# A nanobody against a helical surface of a DUF3958 protein

The surface this nanobody covers is formed by two helical stretches of a DUF3958 family protein from Carnobacterium. One presents aromatic side chains among basic and polar ones, while the other is rich in acidic residues.

Target sequence: MINKTVEEATYELRQITEQLDDNRRAFTEHYRKKDDVSVIFQEVTQSFHEDKEIWKEGEMRYKSDSIFDEVSSCQSKFWNQYEDDLDELEREHSDLYQKETDLMTEKKELLEKETTK

Starting nanobody: QVQLVESGGSLVQPGGSLRLSCAASGRTSSLSIMGWFRQAPGKEREFVAAIITFVDLTNYADSAKGRFTLSRDNTKNTVYLQMNSLKPDDTAVYYCAAALSVRNFHRASAADYWGQGTQVTVSS

The predicted pose of the binder on its target:
């Protein structure tokens, strides 16, 4: 295996830095959607509460309760996936940051080898 | 291990301002989020504000928006909560909190580290 050059390490660092920038933008964009989605879900929940008040007794009341339970379950599944996706972006950041740190160390060592020749 | 030390709690009049500080020490590079919670007498500890360290994104509870500002120093080991237009309802013990993950940080159970708390009293 041929040893890496300073130029190759520099190129790899540029690629990792761009990936870190992409990751930070993706995290920020995903995180900011939380408030917008929360408003939408609150409006949907309120609409079902108003519909539930219309259906007071009997068979329609049970159907209204069942539909509300299904909507609540879907919202919970969405939030769990939202948090899982956010965790993935956070882990990606940690991994990219570690790669950047390792490459910076490698480049420093390569530069020191060049100056001792 | 991370240690959090709050300071700046005091007695102020309604409409006044106060700045809280939280200094972190130890393995602070592992922290993904730092922020503030508060606990009024007879109430549960509630989220106030937080900053996500690797993107410098701040998030505020509705009760804090427009009145409180969270900032972090250049060393990134200290966060500040500037509280303006204080109301008697803001009276509480303010706790600095931090976590290794940003997941669910609006919940007190998500915090991995806590400070001892600093008392803020807004009294007429």

All the structures and binding effects described here come from computational prediction, not from laboratory measurement.

At the start, the binder's CDR2 loop lies over target R24, F27, T28 and Y31, while CDR1 and CDR3 reach the acidic stretch from target E83 to E90. Every mutation is in the binder, and each variant is built on and compared with the best design so far, called the baseline.

## CDR1 and the flank of CDR2

The first variant combines S32Y and L57I. Binder S32 in CDR1 hydrogen-bonds to target E90, and L57 in CDR2 rests against target T28 and Y31. The computed result is tighter binding, so the pair becomes the baseline.

Y32 lies against target E90, H93 and S94, hydrogen-bonding to H93 and the backbone of S94, while I57 keeps the leucine's partners. Binder F54 and V102 lose some packing. The tyrosine's longer reach is a plausible source of the gain, but this variant cannot separate the two mutations.

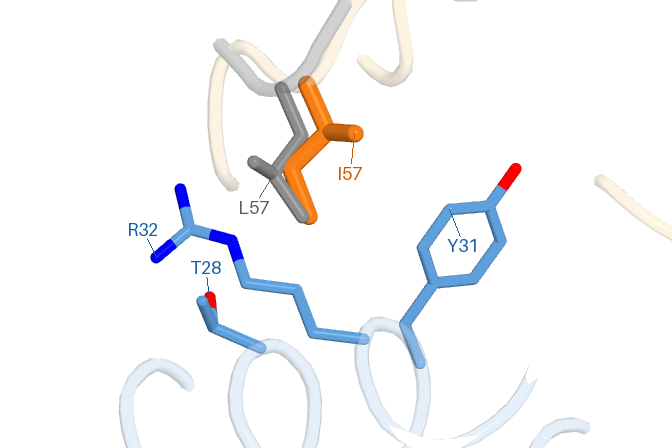
L57I beside target T28, Y31 and R32, with the old side chain in gray, the new one in orange and target residues in blue. Dashes in these pictures mark polar contacts in a single prediction; the text follows the consensus of the predictions, so the two can differ.

Next come S29T and Y32V, both in CDR1. Binder S29 touches target Y97, and Y32 spans target E90, H93 and S94. Introduce the pair and what you get is a predicted decline in binding, so the baseline stays. T29 still meets target Y97, but V32 only grazes target E90. Valine is short and has no side-chain hydrogen-bonding group, making it the likelier culprit.

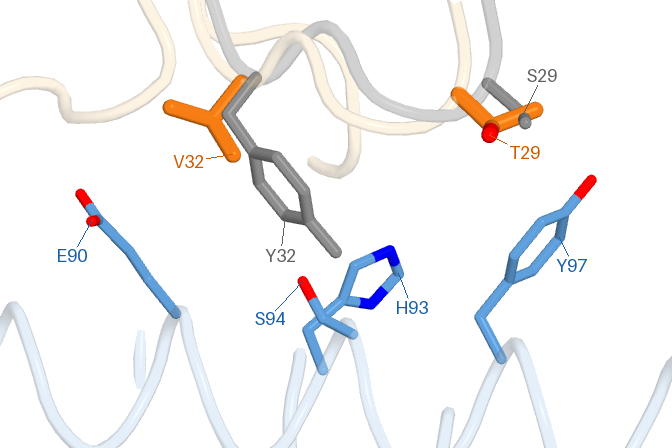
Y32V and S29T with target E90, H93, S94 and Y97.

T58A alters a CDR2 residue that has no lasting contact with the target. With T58A, predicted binding holds about steady, and the mutation is not carried forward. Alanine makes no lasting contact either, so this side chain probably contributes little to the interface.

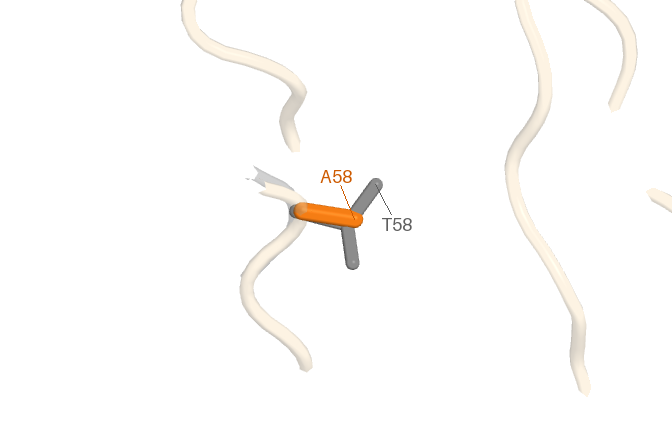
T58A, with no target residue near enough to be drawn.

## CDR3 and the acidic stretch

S101R replaces a CDR3 serine that hydrogen-bonds to target E90. This variant is predicted to bind more tightly than the baseline, and takes its place. R101 forms salt bridges with target D87 and E90, and binder V102 regains its packing against E90. A long, positively charged side chain seems well suited to spanning two carboxylates about a helical turn apart.

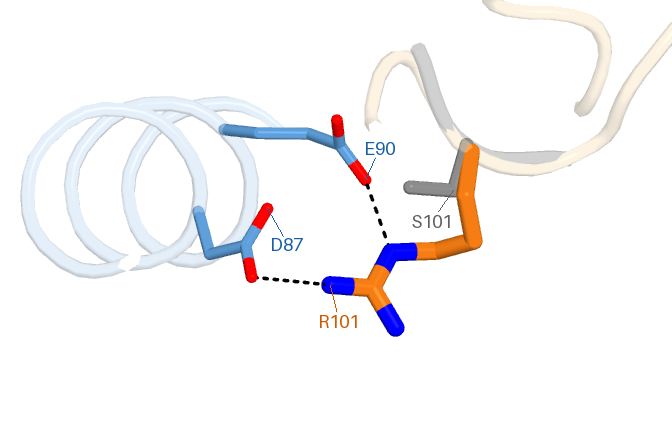
S101R with target D87 and E90.

R103N changes a nearby arginine that lies against target E83 and forms salt bridges with target D84 and D87. Once this mutation is made, the binder is expected to bind far more loosely, so R103 stays. The prediction gives no reliable placement for the variant, leaving its contacts unknown. Asparagine is shorter and neutral, and presumably cannot replace the charge pairing.

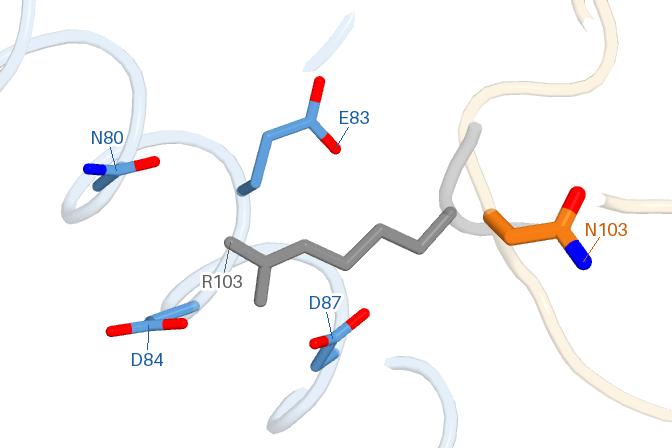
R103N laid onto the baseline pose, with target N80, E83, D84 and D87.

## CDR1 and CDR3 around target E90

Y32S restores the original serine, removing a ring that rests on target E90 and H93 and a side chain that hydrogen-bonds to H93 and the S94 backbone. When it is introduced, the modelled complex is weaker, and Y32 is retained.

S32 touches and hydrogen-bonds to target E90 but misses H93 and S94. Binder F54 picks up target E90, while V102 loses target F27. This single mutation shows that tyrosine itself is favored over serine here, probably because it reaches the next turn of the helix.

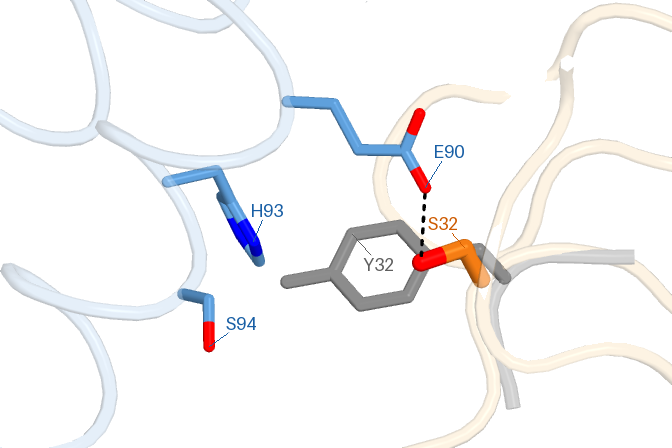
Y32S with target E90, H93 and S94.

L100F and F105H arrive together in CDR3, where L100 only brushes target E90 and F105 leans on target Y31. Computed binding is essentially unaltered, and neither is kept. F100 remains marginal at target E90, and H105 makes only glancing contact with target Y31. Both positions may be peripheral, although opposing effects could also cancel.

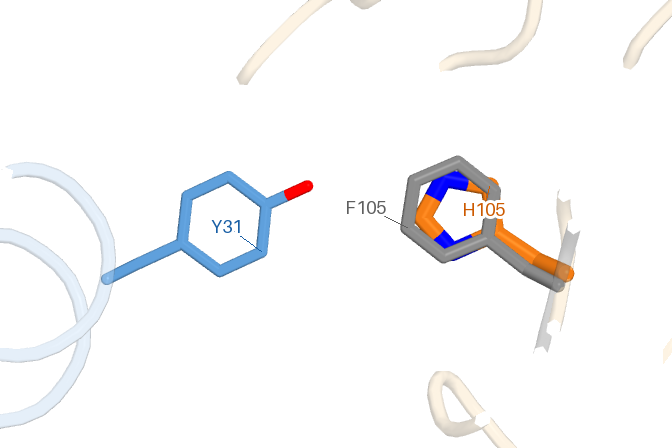
F105H with target Y31.

V102W and R103F put aromatic rings side by side in CDR3. Binder V102 sits against target F27 and E90, with a backbone hydrogen bond to E90, and R103 engages target E83, D84 and D87. Introduce both and the prediction is a steep decline in binding, leaving the baseline in place. No trustworthy arrangement of the complex emerges. Lost charge and crowding by tryptophan are both plausible, and their shares cannot be separated.

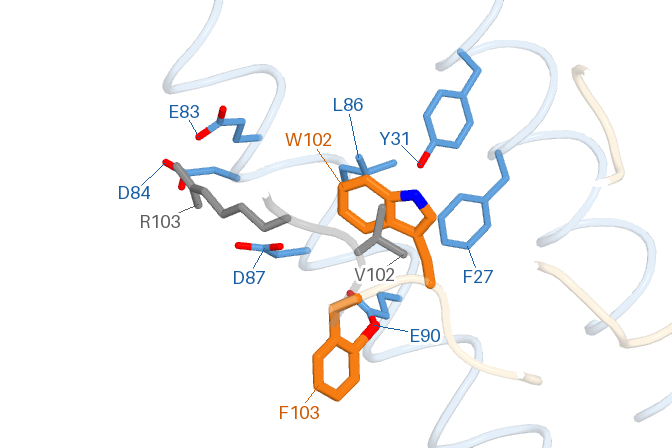
V102W and R103F with target F27, Y31, E83, D84, L86, D87 and E90.

## CDR2 over target F27

F54T replaces a CDR2 ring that contacts target F27 and H93, linking the two helical stretches. With F54T, predicted binding weakens sharply, so F54 stays. The variant cannot be placed with confidence. A small polar threonine probably cannot cover the surface that the phenyl ring does.

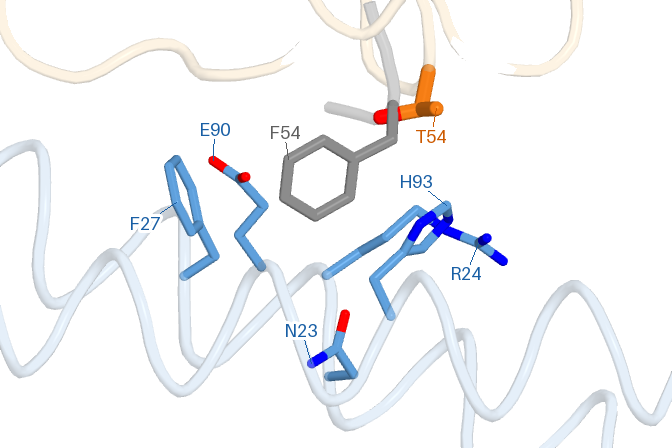
F54T laid onto the baseline pose, with target N23, R24, F27, E90 and H93.

I52V trims one carbon from a side chain nestled against target F27 and Y31. The binder is predicted to be looser than the baseline, which keeps I52. V52 still touches target F27 but no longer Y31, and binder V102 loses its packing on target E90. Isoleucine's extra length appears necessary to meet both rings.

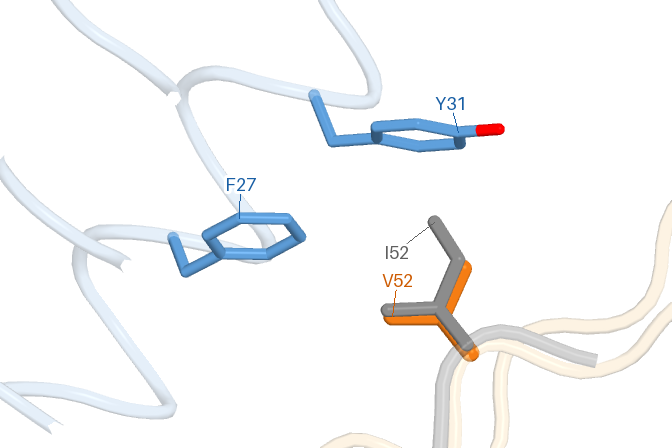
I52V with target F27 and Y31.

## Along the helix from target E83 to Y97

Y32S is now paired with R103I. The tyrosine engages target E90, H93 and S94, and the arginine engages target E83, D84 and D87. Once both are replaced, the binder is expected to hold the target far more loosely, and the variant is set aside.

S32 scarcely reaches target E90, and I103 rests on target E83 and L86 without salt bridges. Binder R101 also loses its bridge to target E90, while V102 gains contact with target Y31. The drop exceeds that for Y32S alone, suggesting that nonpolar packing is a poor substitute for arginine at 103.

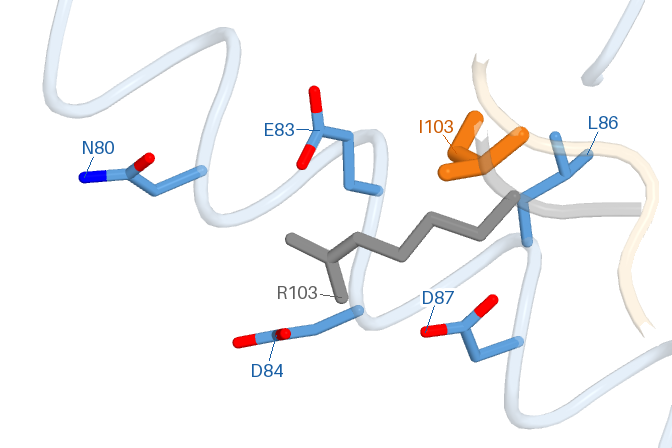
R103I with target N80, E83, D84, L86 and D87.

S29E and Y32K bring charges into CDR1, where S29 meets target Y97 and Y32 meets target E90, H93 and S94. When they are introduced, the predicted complex is weaker, so neither is kept.

E29 still touches target Y97. K32 lies along target E90 and hydrogen-bonds to H93 and S94, but forms no salt bridge. Binder F54 gains target E90, and V102 loses target F27. A flexible lysine may fit less well than a ring despite having similar partners, though the glutamate could also contribute.

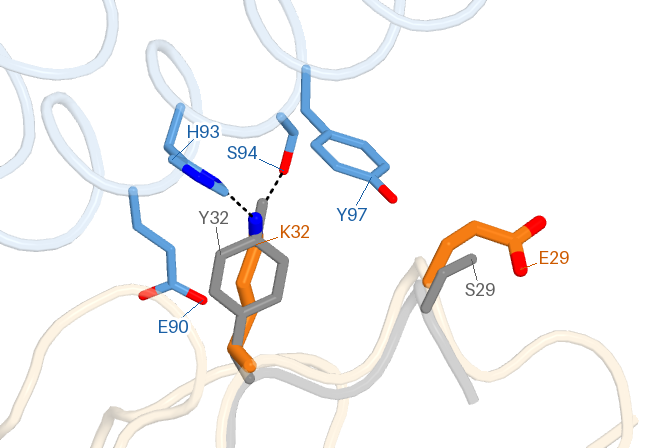
Y32K and S29E with target E90, H93, S94 and Y97.

## The middle of the site, at target F27 and E90

I52L and F54Y are conservative CDR2 changes, at an isoleucine touching target F27 and Y31 and a phenylalanine touching target F27 and H93. The computed result is much weaker binding, and the baseline stands. There is no dependable pose from which to read contacts. Altered branching, an added hydroxyl or both might disturb a close fit.

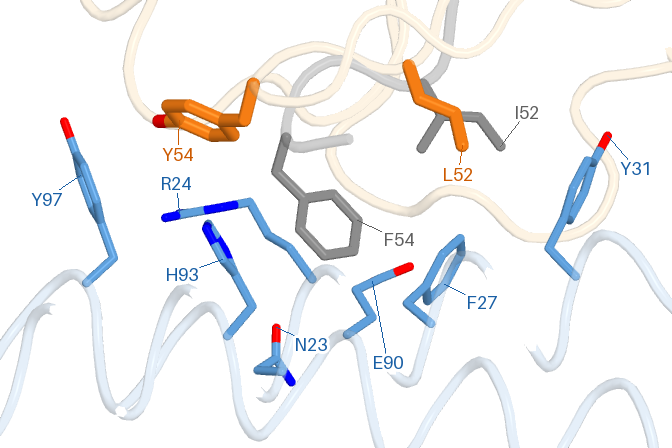
F54Y and I52L laid onto the baseline pose, with target residues including F27, Y31, E90 and H93.

R101Y exchanges the arginine bridging target D87 and E90 for a neutral aromatic residue. Introduce it and you get a large predicted decline in binding, so R101 remains. The binder takes a different pose, with Y101 against target E90 and S94 and hydrogen-bonded to S94. The new contacts apparently do not make up for the lost salt bridges, and the ring may fit poorly in the earlier arrangement.

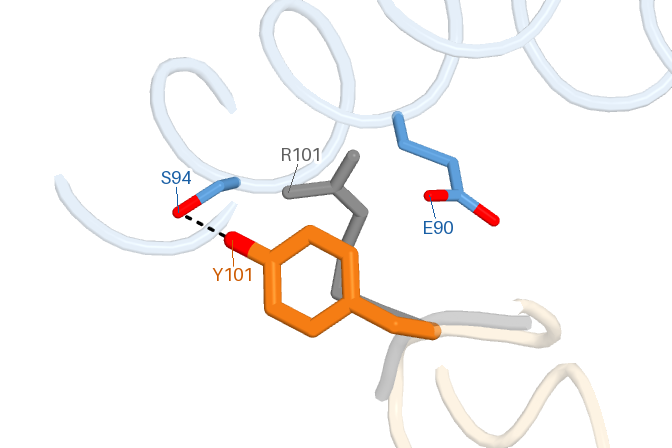
R101Y with target E90 and S94, the baseline binder laid onto the new pose.

F54Y alone adds just a hydroxyl to the ring that contacts target F27 and H93. With this mutation, predicted binding weakens greatly, and F54 is retained. The binder's placement is uncertain, so contacts cannot explain the loss. The hydroxyl may clash or be buried without a partner. F54Y is thus enough to account for the earlier pair's large drop, leaving the effect of I52L unknown.

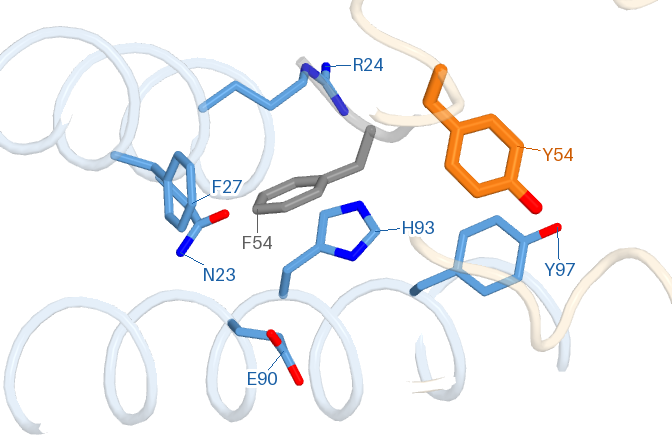
F54Y laid onto the baseline pose, with target N23, R24, F27, E90, H93 and Y97.

## The whole interface

The best design carries S32Y, L57I and S101R. It is predicted to bind far better than the starting nanobody, with a confidently modelled interface.

Final sequence: QVQLVESGGSLVQPGGSLRLSCAASGRTSSLYIMGWFRQAPGKEREFVAAIITFVDITNYADSAKGRFTLSRDNTKNTVYLQMNSLKPDDTAVYYCAAALRVRNFHRASAADYWGQGTQVTVSS

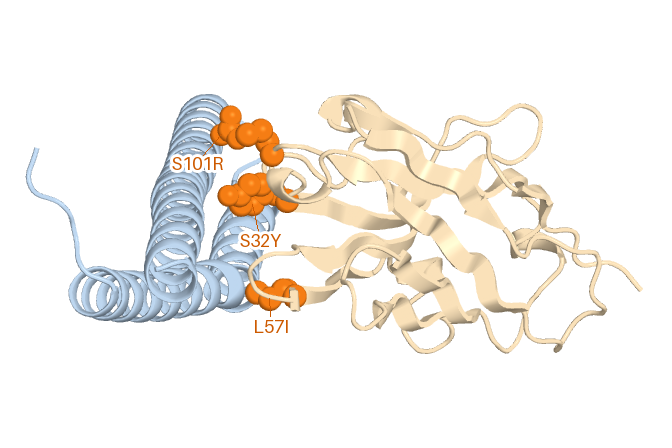
The final complex, with the target in pale blue, the binder in pale orange and side chains that differ from the start as orange spheres.

The predictions favor arginines at binder positions 101 and 103, facing target D84, D87 and E90, and tyrosine at 32, combining packing with hydrogen bonds around target H93 and S94. Over target F27 and Y31, they favor closely fitting nonpolar side chains, namely isoleucine at 52 and phenylalanine at 54. Binder V55, I57, N59 and V102 complete that contact, though their individual contributions are untested. Positions 58, 100 and 105 appear more tolerant.

The changes to avoid, on these predictions, are neutral replacements for either arginine, small residues at 32, a shorter side chain at 52, and polar substitutions at 54, even one as similar as tyrosine.